The nanobody covered a largely helical surface of a PadR N-terminal domain-containing transcription regulator from Bradyrhizobium sp. LTSP849. Two helical stretches supplied a mix of hydrophobic and charged side chains, with a loop region beside them.

Target sequence: MISRLEELMLHIVLRGQGEATATDVQGQLSDAEGRERSFGAVFTTLDRMSAKKLVMWRKGTAQSRPGGRAPRLYEITGAGRAALDEAFRARQFASGFDAAPGLRGAKP

Starting nanobody: QVQLQESGGGLVQAGGSLRLSCVASGRTISDYVMVWFRQAPGKERKFVAAIGFATTIYAESVKGRFTISRDNAKNTVHLQMNSLKPEDTAVYYCHSVYYLLGERYWGKGTQVTVSS

The two are predicted to dock like this:
């Protein structure tokens, strides 16, 4: 079972379609949470997720300027996708799918 | 904002088939878990099927008869309904779920009526 932070970051990496950088993840995570997260914290979490095989990365192209470093391009793995589905199943079970539409979880 | 539009409902005889579609506008559905629910007259809404990122989930009452699928290029999710029974009669709703980001959207529904 993945944490809520890991689940959110997996969604962001999935949205990136194999092209998400740590900076992309930082920006989208900050927007989603409504507060700024440091690059170091995001990078450390991505490394931990990579060690858990939830994501992988490849070296991108260093092409913007002389001396620029190639960014890591993160991609969700099959294990990452399965972890997202497991988290969804757990919430579905706990929430009771037989609730009437619009009466639970609806926002005004 | 995201809008969901269901289509493909109608009147069909028992044993027949229908294919429902749900087209999303505003955002791609590749980022969402997509769910079908149904509501019979006078009853509470019930889960039918969901399609996630690697797997699908079905209510026991529809397993083996219904198949959920998605076409991310067309921003559409489908529900293939085979071997229909009168108890499948209901309004079918498409629902998108993006719980961690607080985004939840419902379609307006499409009527399915199965006659004996």
């Amino acid at each position: 079972m993945i944490s809520r932070l890991e689940e959110l970051m997996l969604h962001i990496v999935l949205r990136g379609q194999g092209e998400a950088t740590a900076t992309d993840v930082q920006g989208q995570l900050s927007d989603a949470e409504g507060r700024e997260r440091s690059f170091g914290a995001v990078f450390t979490t991505l490394d931990r997720m990579s060690a858990k095989k939830l994501v992988m990365w490849r070296k991108g192209t260093a092409q913007s300027r002389p001396g620029g470093r190639a960014p890591r391009l993160y991609e969700i793995t099959g294990a990452g996708r399965a972890a997202l589905d497991e988290a969804f199943r757990a919430r579905q079970f706990a929430s009771g799918f037989d609730a009437a539409p619009g009466l639970r979880g609806a926002k005004p | 904002q995201v809008q969901l539009q269901e289509s493909g409902g109608g009147l069909v005889q028992a044993g027949g088939s229908l294919r429902l579609s749900c087209v999303a506008s505003g955002r791609t559905i590749s980022d969402y878990v997509m769910v079908w629910f149904r509501q019979a007259p006078g009853k509470e809404r019930k889960f039918v099927a969901a399609i996630g990122f690697a797997t699908t989930i079905y209510a026991e009452s529809v397993k083996g008869r219904f198949t959920i699928s998605r076409d991310n290029a067309k921003n559409t999710v489908h529900l293939q309904m085979n071997s229909l029974k009168p108890e499948d009669t209901a309004v079918y709703y498409c629902h998108s779920v993006y719980y961690l980001l607080g985004e939840r959207y419902w379609g307006k529904g499409t009527q399915v009526t199965v006659s004996s």

Residues are numbered sequentially along each chain, not by an antibody scheme. At the start, CDR1 and CDR3 met the target around H11, R15 and F88, CDR2 lay along the helix from R81 to R89, and the framework touched the target's F97. All structures and binding outcomes here were computed, not measured. Each mutant was compared with the template, the best design up to that point.

## Mutant 1: G52L

G52L left the modelled interface about as good as before. In CDR2, G52 had only grazed the target's D85, whereas leucine reached the target's F88. The binder shifted, and its T55 and I57 gained contacts, but its F53 and A54 lost their backbone hydrogen bonds to D85. Gains and losses may have cancelled. The template was unchanged.

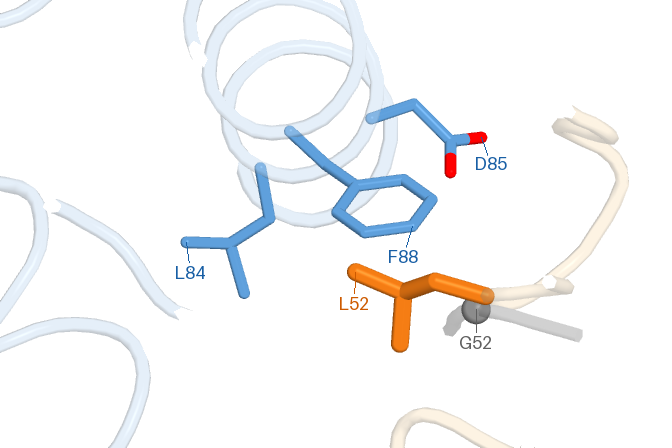
G52L near target L84, D85 and F88, with the old side chain in gray, the new one in orange and target residues in blue. These views use one predicted model apiece and draw its polar contacts as dashes; the text follows the consensus of the predictions, so the two can differ.

## Mutant 2: R104H

The predicted effect of R104H was negative. This CDR3 arginine had rested against the target's G105, and with the shorter, mostly neutral histidine the binder could not be placed reliably. That modest contact hardly explained the result. Arginine stayed.

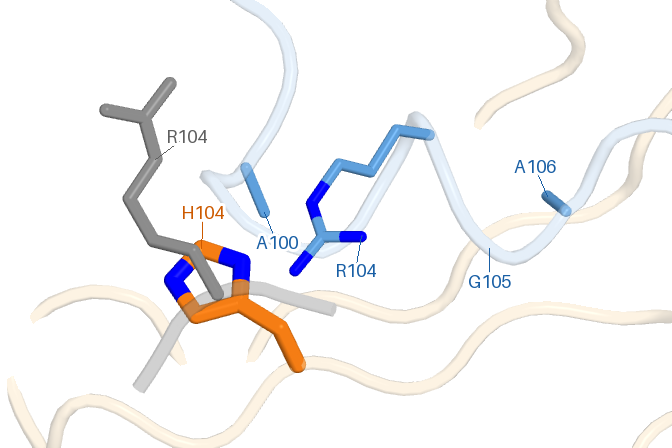
Binder edit R104H with target A100, R104, G105 and A106.

## Mutant 3: F53I

With F53I, the modelled interface deteriorated. The CDR2 phenylalanine had nestled among the target's H11, L14, R81, L84 and D85, bridging both helical stretches. The mutant's placement was uncertain, but a smaller, branched side chain probably could not fill that space. The edit was dropped.

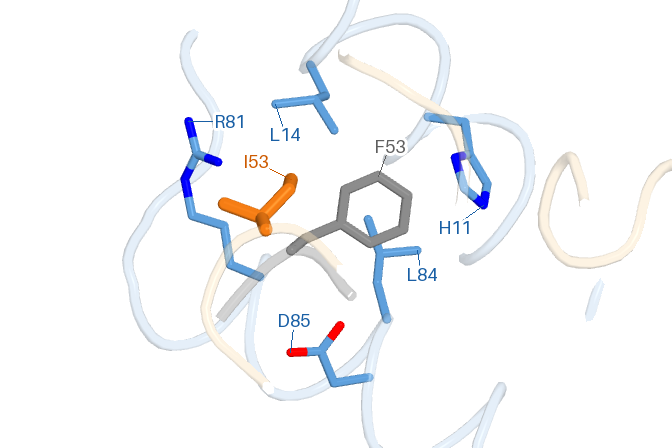
F53I laid onto the earlier pose, among target H11, L14, R81, L84 and D85.

## Mutant 4: F53H

F53H had a negative predicted effect and was discarded. Again, no dependable binding arrangement emerged. Histidine keeps a flat ring but is smaller and more polar, which would suit the target's L14 and L84 poorly. Aromaticity alone seemed insufficient.

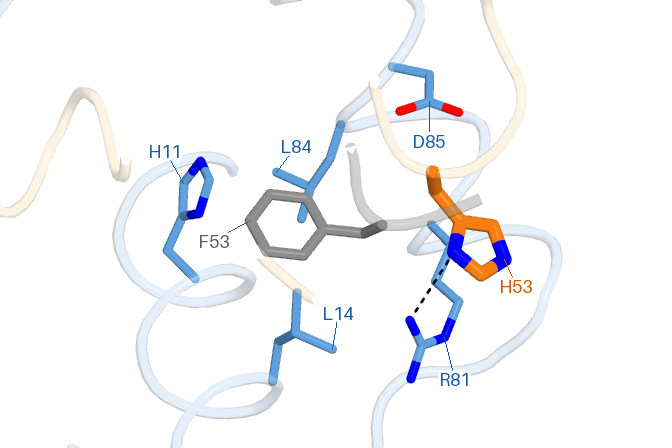
F53H with target H11, L14, R81, L84 and D85.

## Mutant 5: Y99I

Y99I greatly improved the modelled interface. The CDR3 tyrosine had lain against the target's F88 and R91; isoleucine kept F88 and met E7 and H11. As the binder moved, its D31 and L100 gained backbone hydrogen bonds with H11, and L100 exchanged the target's E7 for I12. The compact side chain may have let the loops settle more closely against this helix, although the binder's F53 lost touch with H11. This mutant became the template.

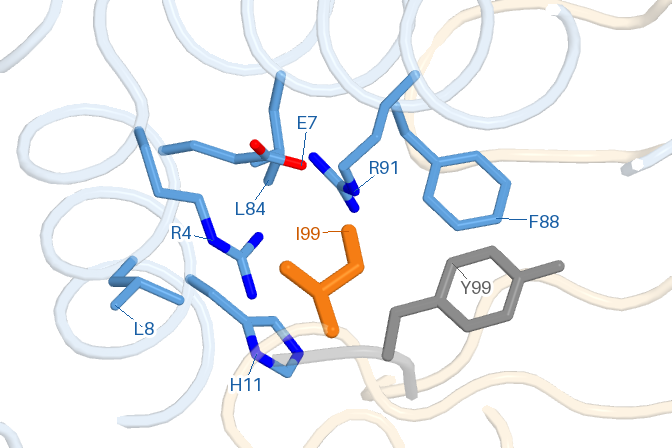
Y99I, with the old binder laid onto the new pose, near target E7, H11, F88 and R91.

## Mutant 6: V33P + I57Y

V33P + I57Y had a strongly negative predicted effect. In CDR1, proline touched the target's F88 as valine had. In CDR2, tyrosine kept isoleucine's contact with the target's R89 and added a hydrogen bond to D85. However, the binder shifted, its T55 lost a hydrogen bond to D85, and its F53 left the target's R81. The blame could not be divided from this mutant alone, and neither edit was kept.

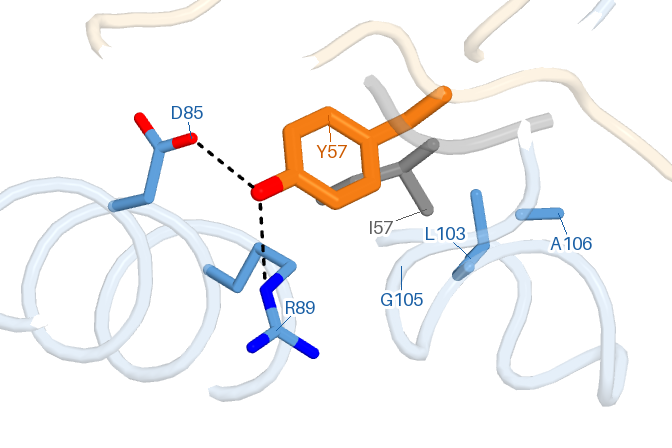
I57Y with target D85, R89 and nearby loop residues.

## Mutant 7: G52L

On the template carrying I99, G52L made the modelled interface deteriorate sharply. Glycine had still only brushed the target's D85, but leucine now left the binder without a credible placement. The newer arrangement may have had less tolerance for bulk here. Glycine was retained.

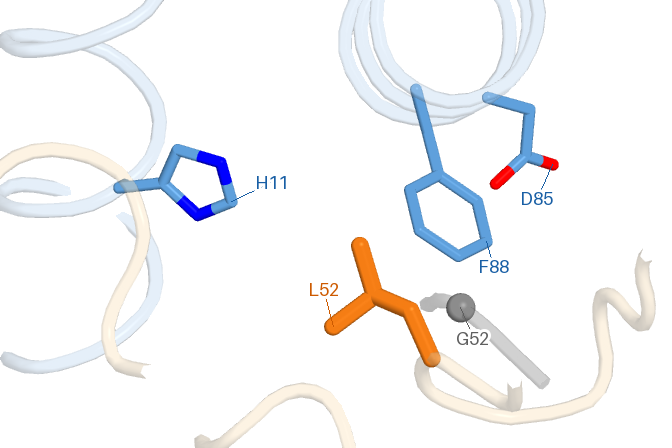
G52L near target H11, D85 and F88.

## Mutant 8: I57Y + R104Q

For I57Y + R104Q, the predicted effect was strongly negative. Tyrosine added the target's D85 to the existing R89 contact, while the binder's T55 again lost a hydrogen bond to D85, suggesting that the ring crowded it. The binder's R104 had hydrogen-bonded to the target's Q92 in this template; glutamine found no lasting partner. Either loss could have mattered, and the pair was rejected.

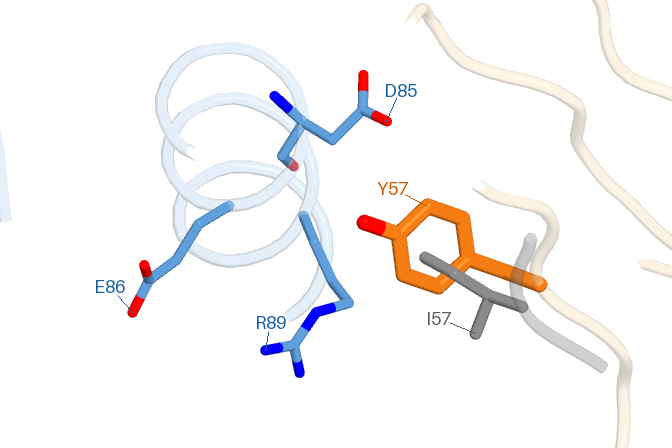
I57Y beside target D85, E86 and R89.

## Mutant 9: Y32D + G52L

The modelled interface deteriorated greatly with Y32D + G52L. Neither tyrosine nor aspartate at CDR1 position 32 held a steady target contact. Leucine reached the target's F88, and the binder moved, losing the backbone hydrogen bonds from its D31 to H11 and its F53 to D85. G52L had been costly alone, so the share due to Y32D was unclear. The template stood.

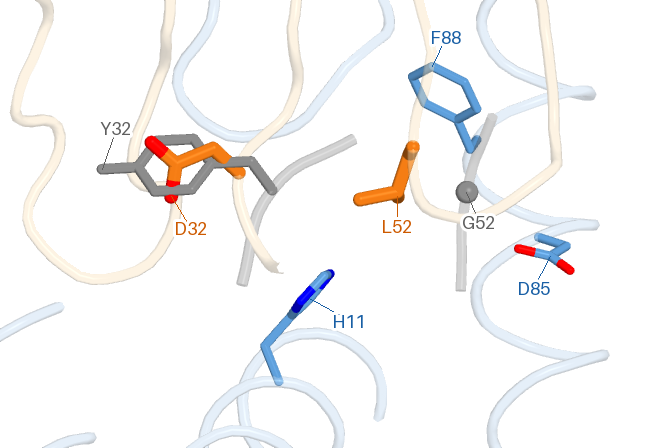
Y32D + G52L with target H11, D85 and F88.

## Mutant 10: V33P

V33P alone had a large negative predicted effect. Proline preserved the contact with the target's F88, but the binder shifted and its D31 lost both the backbone hydrogen bond to H11 and the salt bridge with R15. Proline restricts the backbone and lacks an amide hydrogen, so it may have distorted CDR1. Valine stayed.

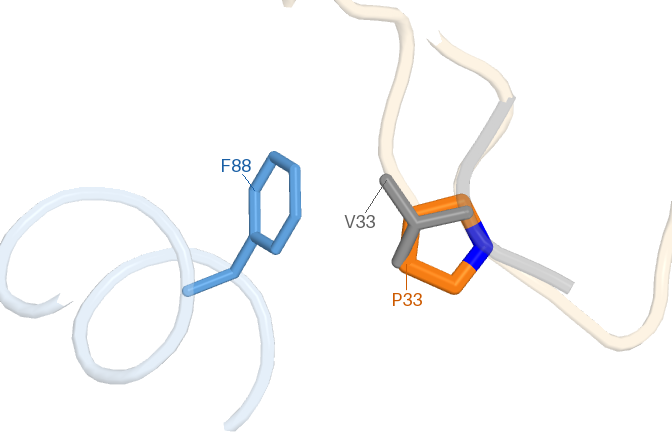
V33P against target F88.

## Mutant 11: R104Q

R104Q by itself caused a marked deterioration of the modelled interface. The hydrogen bond to the target's Q92 disappeared, as did the contact between the binder's L101 and the target's A32. Since histidine had also fared poorly, arginine's reach or charge may have helped position CDR3. It was retained.

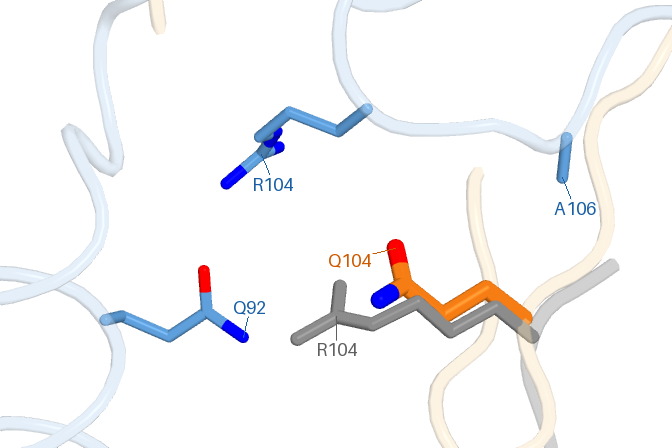
Binder edit R104Q with target Q92, R104 and A106.

## Mutant 12: G52L + G102N

The predicted effect of G52L + G102N was strongly negative. CDR3 position 102 made no persistent target contact with either residue. Leucine once more met the target's F88, while the binder's D31 lost contacts with H11 and R15, and its F53 left R81. This resembled the earlier displacement with leucine and revealed little about asparagine. Neither edit was carried forward.

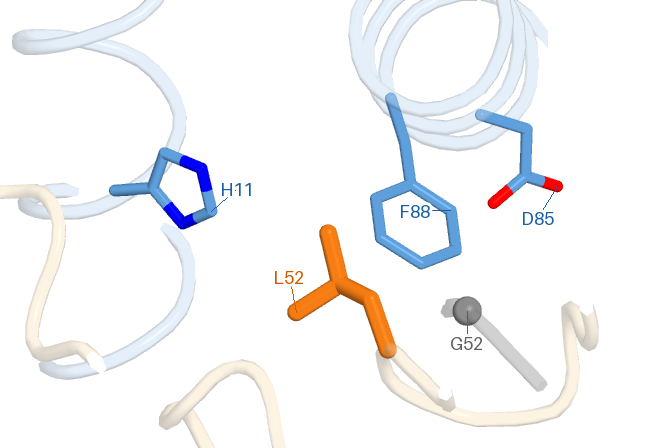
G52L with target H11, D85 and F88.

## Mutant 13: F53M

F53M made the modelled interface deteriorate severely. Phenylalanine had contacted the target's L14, R81 and L84, with a backbone hydrogen bond to D85; methionine gave no trustworthy arrangement. Methionine is hydrophobic but flexible, so all three substitutions here pointed to a need for a broad, rigid, nonpolar ring. F53 remained.

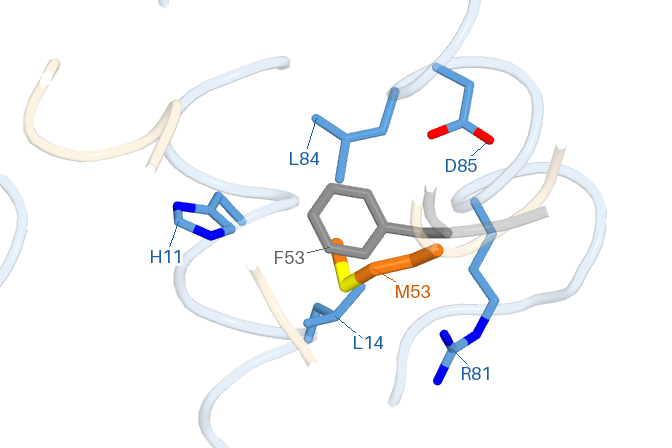
F53M laid onto the earlier pose, among target H11, L14, R81, L84 and D85.

## Mutant 14: Y98D

With Y98D, the modelled interface improved. The CDR3 tyrosine had touched the target's H11 and R15 and hydrogen-bonded to the latter. Aspartate formed a salt bridge with R15 instead. After a shift, the binder's D31 lost its own salt bridge and its hydrogen bond to H11, while the binder's Y32, V35 and F53 gained contacts with R15, F88 and H11, respectively. Position 98 may have been the better place for an opposing charge. This became the template.

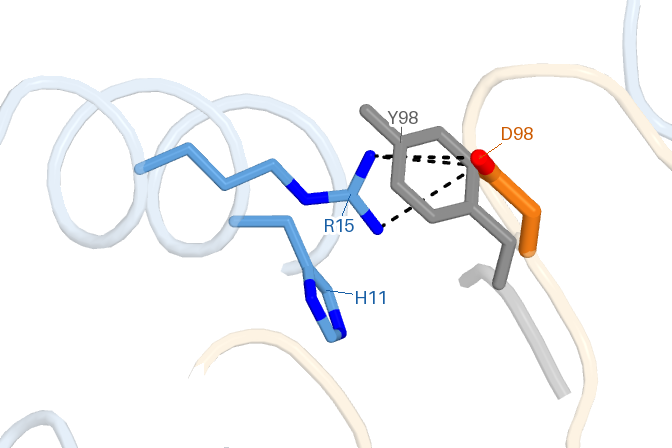
Y98D beside target H11 and R15.

## Mutant 15: V33I + G102N

V33I + G102N had a positive predicted effect. Isoleucine maintained the contact with the target's F88, perhaps filling the space more fully, while position 102 still had no regular partner. The framework resettled: the binder's F47 gained a backbone-to-backbone hydrogen bond with the target's F97, and its W106 met the target's A100, although its F37 left F97. Neither edit was tested alone, so neither could take the credit. Both entered the template.

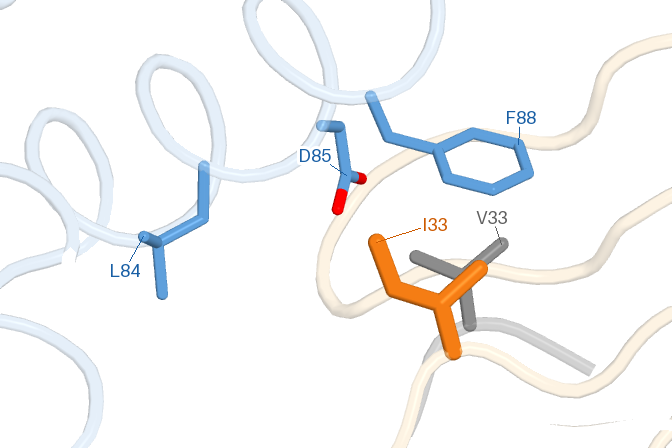
V33I near target L84, D85 and F88.

## Mutant 16: G52L

On this template, the predicted effect of G52L was strongly negative. Where glycine had skimmed the target's D85, leucine again reached F88 and the binder moved. Its D31 regained the salt bridge with R15, but its V35 left F88, its F53 left H11, and its F47 lost the hydrogen bond with F97. The added bulk apparently disturbed more than it contributed, and glycine stayed.

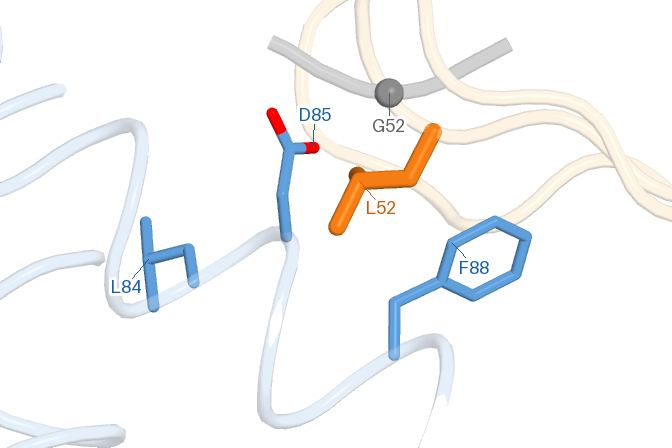
G52L beside target L84, D85 and F88.

## What the predictions favored

The best design was mutant 15, carrying V33I + Y98D + Y99I + G102N. Its modelled interface was confidently placed and greatly improved over the start.

Final nanobody: QVQLQESGGGLVQAGGSLRLSCVASGRTISDYIMVWFRQAPGKERKFVAAIGFATTIYAESVKGRFTISRDNAKNTVHLQMNSLKPEDTAVYYCHSVDILLNERYWGKGTQVTVSS

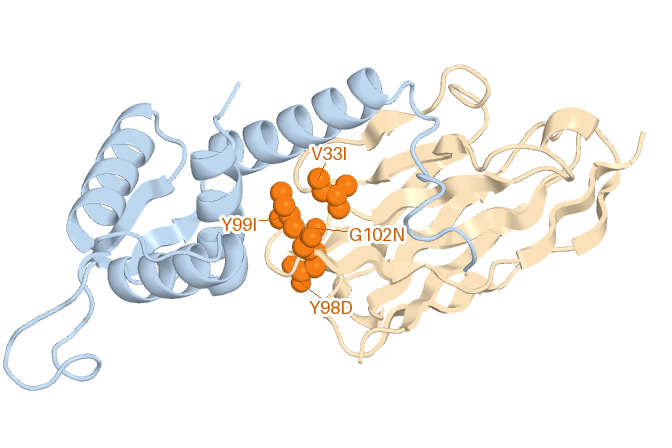
The whole final complex, with the target in pale blue, the binder in pale orange and side chains differing from the start as orange spheres.

The predictions favored phenylalanine at binder position 53, among the target's H11, L14, R81 and L84, with binder residues 53 to 55 hydrogen-bonding to D85. They favored compact isoleucine at binder position 99, beside L100 on the target's L8 and H11, and aspartate at 98 facing the target's R15. The target's F88 was covered by the binder's small or aliphatic I33, V35, A50 and I57, while the framework held the target's F97, A100 and P108. Arginine was preferred at binder position 104, although it ended near the target's like-charged R104, leaving its role uncertain.

The predictions argued against replacing the binder's F53 or R104, against proline at 33, and against leucine in place of G52, which was neutral only on the starting design. Tyrosine at 57 and aspartate at 32 appeared only in unfavorable pairs, so the case against them was weaker. Overall, the models favored side chains that fitted while preserving the hydrogen bonds between CDR2 and the target's D85.